Client: The target is a YHS domain protein from Anaerolineales bacterium, and the binder is a nanobody. Which surface of the target does the binder cover at the start?
Target sequence: MSQLNLANNLAVHGYDVVAYFDNTPKVGDPVLSVEHGGAVYYFANADNKQRFEANPAQFVPAYGGWCAYAMSEGKQFDIDPRSFKIVNGRLHLFYDGVGGRTIDFWNESEVDRIKKAEAVWQNN
Starting nanobody sequence: QVQLQESGGGLVQPGGSLRLSCAASGDVDSIPVVGWYRQSPGKQRELVATIMFNGYTDHVYSVKGRFTISRENAKNAWYLQMNSLKPEDTGVYYCHAKLTRSPSSWGQGTQVTVSS

Consultant: It covers a largely aromatic and nonpolar patch made from helices and loops. One helix offers the target's Tyr69, Ala70 and Glu73, and another offers Phe105. Between them lie loop residues Trp66, Phe77, Asp78, Tyr95, Val98, Gly99 and Gly100. The binder meets this patch with its three variable loops, the CDRs. In CDR1, Pro32 and Val33 lie against Tyr95. In CDR2, Met52 reaches Gly99, Gly100 and Phe105, Phe53 sits by the Tyr69 helix, and Asn54 hydrogen-bonds to Tyr69. In CDR3, Thr100 and Arg101 both hydrogen-bond to target backbone. Residues are numbered sequentially along each chain. All structures and binding effects here are computed estimates, and no experiment has tested them.

Client: The starting nanobody is the first reference, then. Take p.Phe53Tyr in CDR2: what does that mutation do?

Consultant: Predicted binding is weaker, so Phe53 stays. In the reference, Phe53 touches the target's Tyr69, Ala70, Glu73 and Phe77. Tyr53 keeps Glu73 and Phe77 and gains Lys75, but loses Tyr69 and Ala70. The added hydroxyl probably suits this mostly nonpolar contact less well than a plain phenyl ring does.

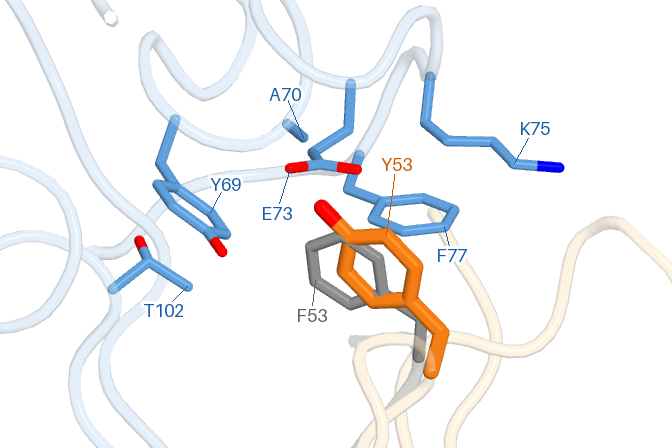
p.Phe53Tyr near the target's Tyr69, Ala70, Glu73, Lys75, Phe77 and Thr102, with the old side chain gray, the new one orange and the target's residues blue. Dashes in these pictures mark polar contacts in a single prediction; the text counts only contacts that most of the models share.

Client: Next is p.Thr100Asn, in CDR3.

Consultant: This design comes out ahead in the prediction and becomes the new reference. The side chain of Thr100 contacts the target's Phe77 and hydrogen-bonds to the backbone of Asp78. Asn100 keeps both interactions and adds a hydrogen bond to the backbone of Gln76. The likely benefit is an amide side chain that can satisfy more of the polar backbone in this loop. Nearby, Lys98 now touches Val98, and Arg101 touches Asp78.

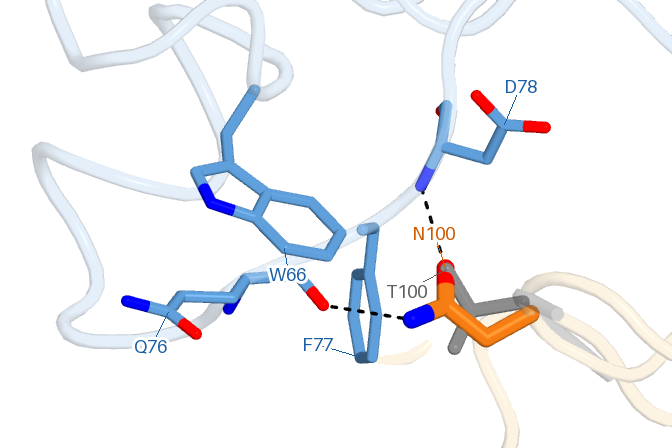
p.Thr100Asn near the target's Trp66, Gln76, Phe77 and Asp78.

Client: With Asn100 carried forward, what about p.Ile31Val in CDR1?

Consultant: The prediction barely moves, and the reference keeps Ile31. This residue sits at the rim of the interface, with only marginal contact to the target's Phe77, and Val31 is placed the same way. Trimming a nonpolar side chain presumably matters little where it meets so little of the target. Arg101 picks up a contact with His13, with no visible benefit.

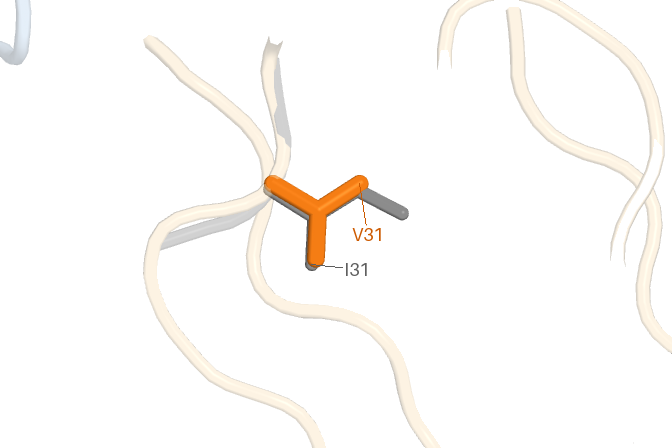
p.Ile31Val, with no target residue close enough to be drawn.

Client: And p.Tyr56Phe, in CDR2?

Consultant: The modelled interaction is about as strong as before, so Tyr56 remains. Both side chains rest against the target's Phe105. Since only the hydroxyl is removed, that group appears to contribute little here, and the aromatic ring is probably what counts.

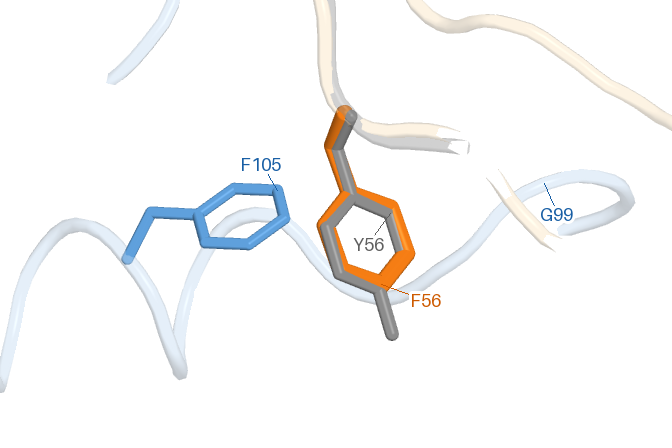
p.Tyr56Phe near the target's Gly99 and Phe105.

Client: The neighbouring CDR2 residue is Asn54. How does p.Asn54Ser fare?

Consultant: It is expected to be a much weaker binder, and Asn54 is kept. Asn54 hydrogen-bonds to the target's Tyr69 and also touches Phe105. Ser54 still touches Tyr69, but the hydrogen bond and the Phe105 contact are both gone. Serine is polar too, so the likely problem is that its side chain is too short.

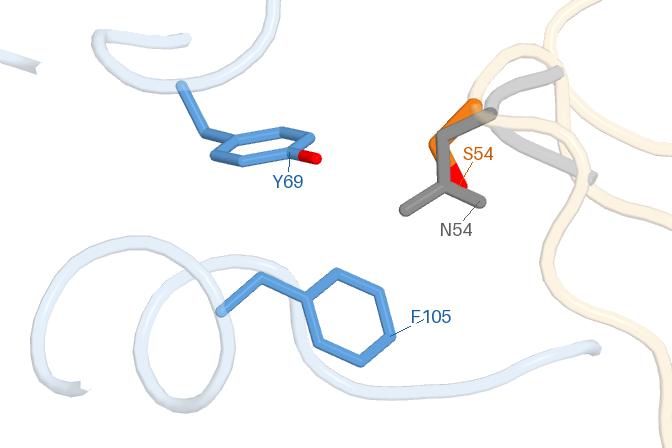
p.Asn54Ser near the target's Tyr69 and Phe105.

Client: Back in CDR1, consider p.Val33Phe.

Consultant: The modelled interaction gets much weaker, and the reference is unchanged. Val33 lies against the target's Tyr95 and Val98. Phe33 holds both and adds Gly99, yet Met52 loses Phe105 and Lys98 loses Val98. The larger ring probably crowds this spot and disturbs its neighbours, so the extra contact doesn't pay for itself.

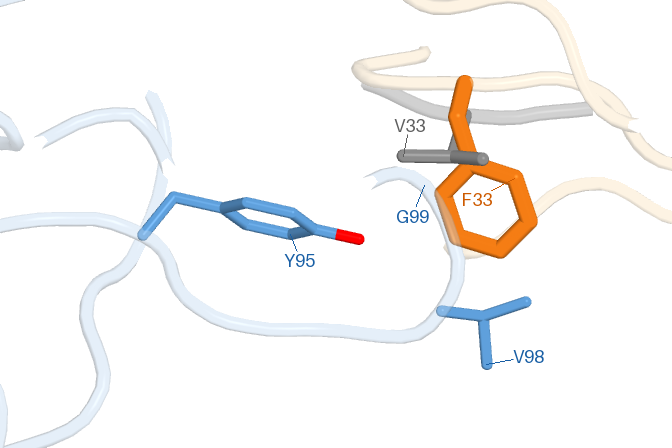
p.Val33Phe near the target's Tyr95, Val98 and Gly99.

Client: Then a smaller increase at the same position: p.Val33Ile?

Consultant: That design also falls far behind in the prediction, and Val33 stays. Ile33 keeps Tyr95 but loses Val98. Around it, Met52 loses Gly100, Asn54 loses Phe105 and Lys98 loses Val98. Even one extra carbon seems to be more than this position accommodates easily.

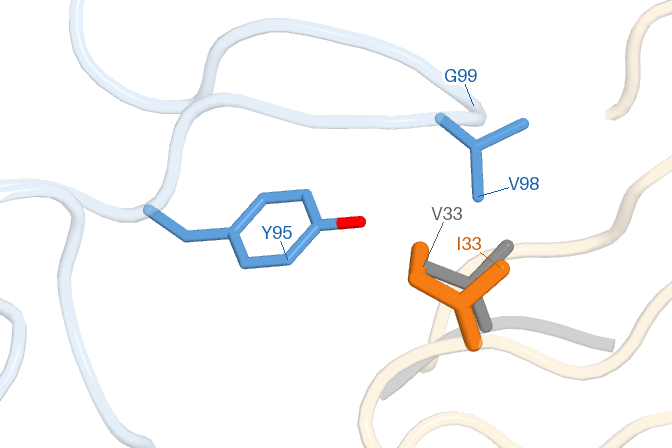
p.Val33Ile near the target's Tyr95, Val98 and Gly99.

Client: Tyr56 again, this time as p.Tyr56Arg.

Consultant: Predicted binding is weaker, so the reference keeps Tyr56. Arg56 still touches the target's Phe105 and forms a salt bridge with Glu108, while Arg101 gains His13. Against that, Met52 loses Gly100, Asn54 loses Phe105 and Lys98 loses Val98. A charged, non-aromatic side chain is probably a poorer partner for Phe105, and the new salt bridge does not make up the difference.

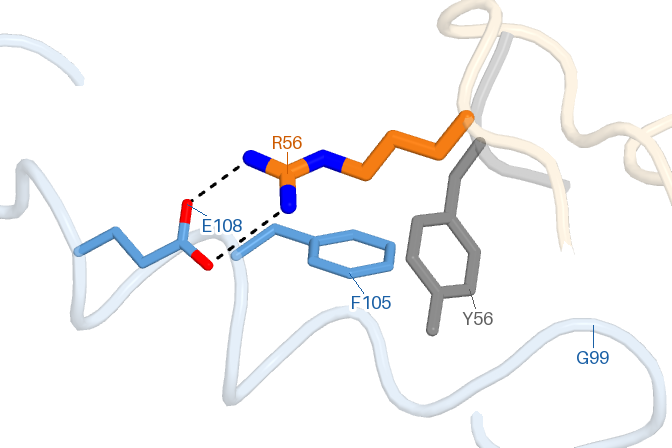
p.Tyr56Arg near the target's Gly99, Phe105 and Glu108.

Client: What does p.Pro32Ile do in CDR1?

Consultant: It is expected to be a stronger binder, and it becomes the reference, now carrying both Ile32 and Asn100. Pro32 and Ile32 touch the same target residues, Phe77 and Tyr95, so the contacts alone don't explain the gain. One possibility is that isoleucine's flexible nonpolar side chain fits against the two rings better than proline's rigid one.

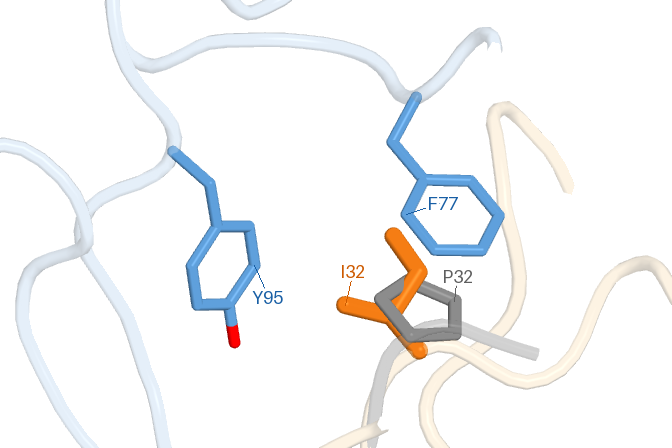
p.Pro32Ile near the target's Phe77 and Tyr95.

Client: On that new reference, how does p.Tyr56Trp compare?

Consultant: The two are nearly level in the prediction, and Tyr56 is retained. Trp56 keeps the contact with the target's Phe105. Together with the Phe56 result, this suggests that an aromatic ring is what matters here, with its exact size and hydroxyl secondary.

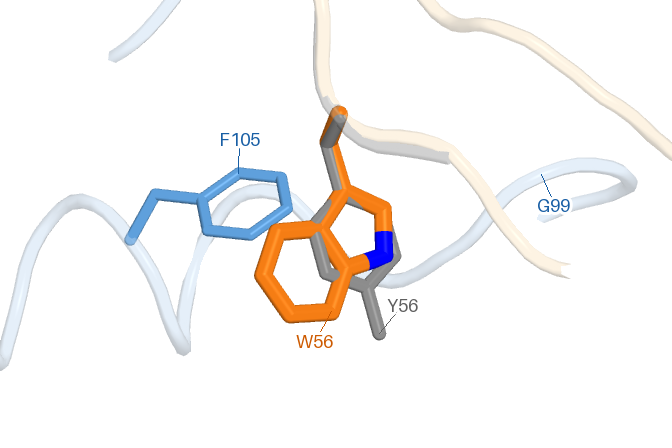
p.Tyr56Trp near the target's Gly99 and Phe105.

Client: Now Asn100 in CDR3, changed by p.Asn100Met.

Consultant: Predicted binding is much weaker, and Asn100 stays. Its side chain hydrogen-bonds to the backbone of the target's Gln76 and Asp78 while touching Phe77. Met100 keeps only Phe77. Arg101 also loses its contact and salt bridge with Asp78, and Phe53 loses Thr102. Methionine's nonpolar side chain cannot replace the hydrogen bonds, which is a likely reason for the large drop.

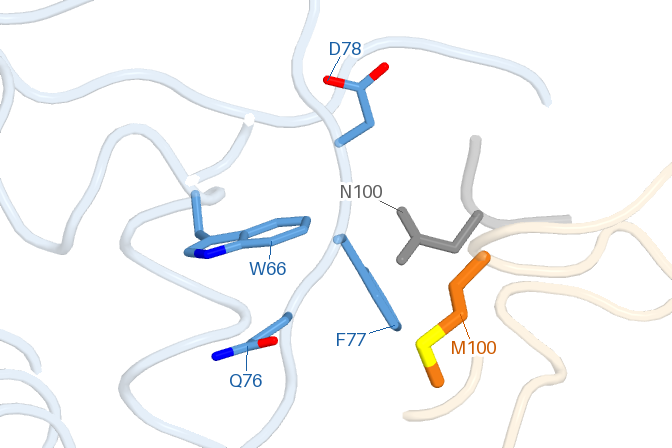
p.Asn100Met near the target's Trp66, Gln76, Phe77 and Asp78.

Client: Does p.Val33Phe behave differently now that residue 32 is isoleucine?

Consultant: It still comes out behind in the prediction, though by less than before, and Val33 is kept. In this reference Val33 touches only the target's Val98, and Phe33 does the same. The losses are again at neighbours: Met52 gives up Gly100 and Phe105, and Lys98 gives up Val98. Crowding by the larger ring remains the plausible explanation.

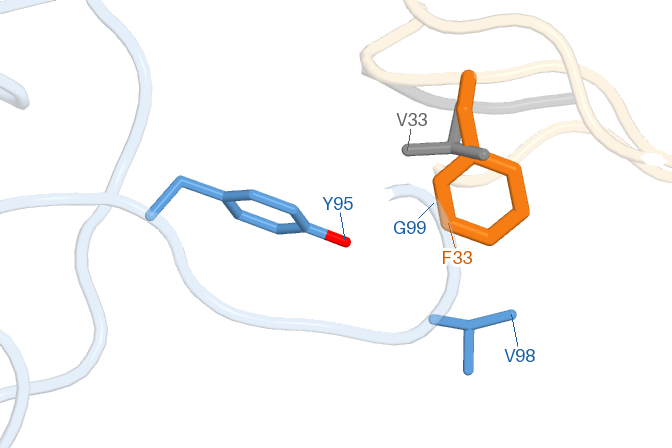
p.Val33Phe, on the reference with Ile32, near the target's Tyr95, Val98 and Gly99.

Client: And p.Asn100Asp, which is close to asparagine in size?

Consultant: The modelled interaction gets weaker, so the reference holds. Asp100 keeps Phe77 and the hydrogen bond to the backbone of Asp78 but loses the one to Gln76. It also places a negative charge near the target's own negative Asp78, which probably adds to the cost.

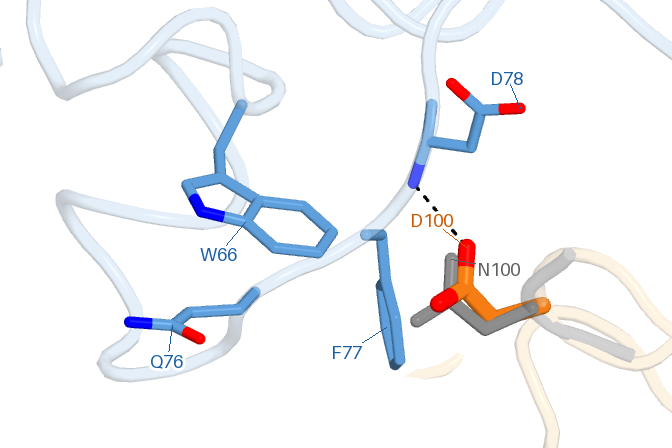
p.Asn100Asp near the target's Trp66, Gln76, Phe77 and Asp78.

Client: Next to it in CDR3 is Arg101. What of p.Arg101His?

Consultant: There is no clear change in predicted binding, and Arg101 remains. Arg101 hydrogen-bonds to the target's Asn5 and forms a salt bridge with Asp78. His101 keeps the Asn5 hydrogen bond and touches Asp78 without the salt bridge, while gaining Trp66. That new aromatic contact may offset the lost charge pairing.

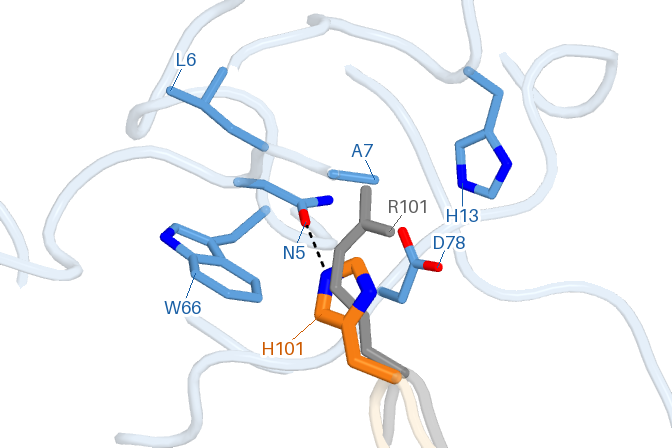
p.Arg101His near the target's Asn5, Leu6, Ala7, His13, Trp66 and Asp78.

Client: Then p.Thr50Ile, at the start of CDR2?

Consultant: It is expected to be a weaker binder, and Thr50 stays. Thr50 sits against the target's Gly99. Ile50 has only a marginal contact there, and Met52 loses Gly100. A bulkier, wholly nonpolar side chain seems not to suit the space beside this glycine stretch.

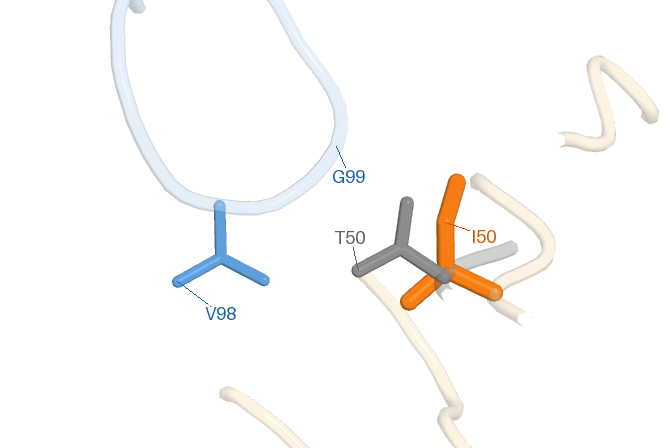
p.Thr50Ile near the target's Val98 and Gly99.

Client: And p.Ser30Ile, in CDR1?

Consultant: Predicted binding holds steady, and the reference keeps Ser30. Both the serine and the isoleucine lie at the edge, with only slight contact to the target's Phe77. Added nonpolar bulk probably gains little where so little of it is covered.

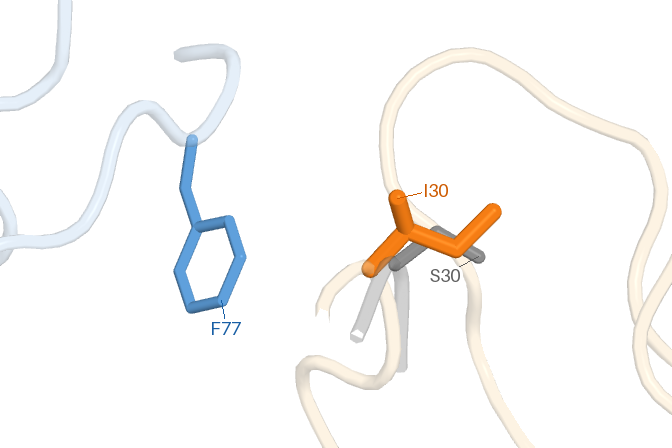
p.Ser30Ile near the target's Phe77.

Client: Which design is the reference after all of these?

Consultant: It is the one carrying p.Pro32Ile + p.Thr100Asn, and its predicted binding is far stronger than that of the starting nanobody. Each mutation came out ahead when it was added.
Final nanobody sequence: QVQLQESGGGLVQPGGSLRLSCAASGDVDSIIVVGWYRQSPGKQRELVATIMFNGYTDHVYSVKGRFTISRENAKNAWYLQMNSLKPEDTGVYYCHAKLNRSPSSWGQGTQVTVSS

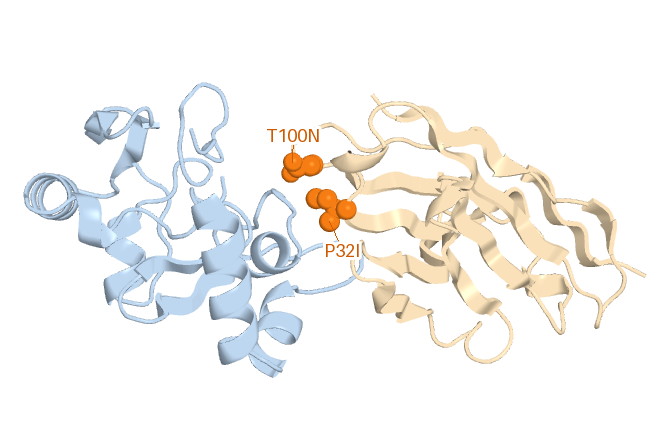
The whole final complex, with the target in pale blue, the binder in pale orange, and the side chains that differ from the start, Ile32 and Asn100, as orange spheres.

Client: So what does this target want from a binder?

Consultant: The predictions favor a compact nonpolar core with a few well-placed polar groups. At position 53, they favor phenylalanine over tyrosine beside the target's Tyr69 helix. At 33, valine is preferred, and both larger side chains tried there are predicted to cost binding. At 50, threonine does better than isoleucine next to Gly99. Position 56 calls for an aromatic ring against Phe105: tyrosine, phenylalanine and tryptophan are about equal, while arginine falls behind despite its salt bridge.

Two positions want an amide. Asn54 reaches both Tyr69 and Phe105, where serine falls short. Asn100 hydrogen-bonds to the backbone of Gln76 and Asp78, and threonine, aspartate and methionine all rank below it. At 32, isoleucine is favored over proline, for reasons the contacts leave open.

Positions 30, 31 and 101 tolerate the changes tried, so they offer room for other needs. Met52 touches much of the patch but was never varied, so its best side chain is unknown. Above all, the predictions advise against adding bulk at 33 or 50, shortening 54, or giving up the hydrogen bonds at 100. A new contact is a poor bargain if neighbouring residues lose theirs.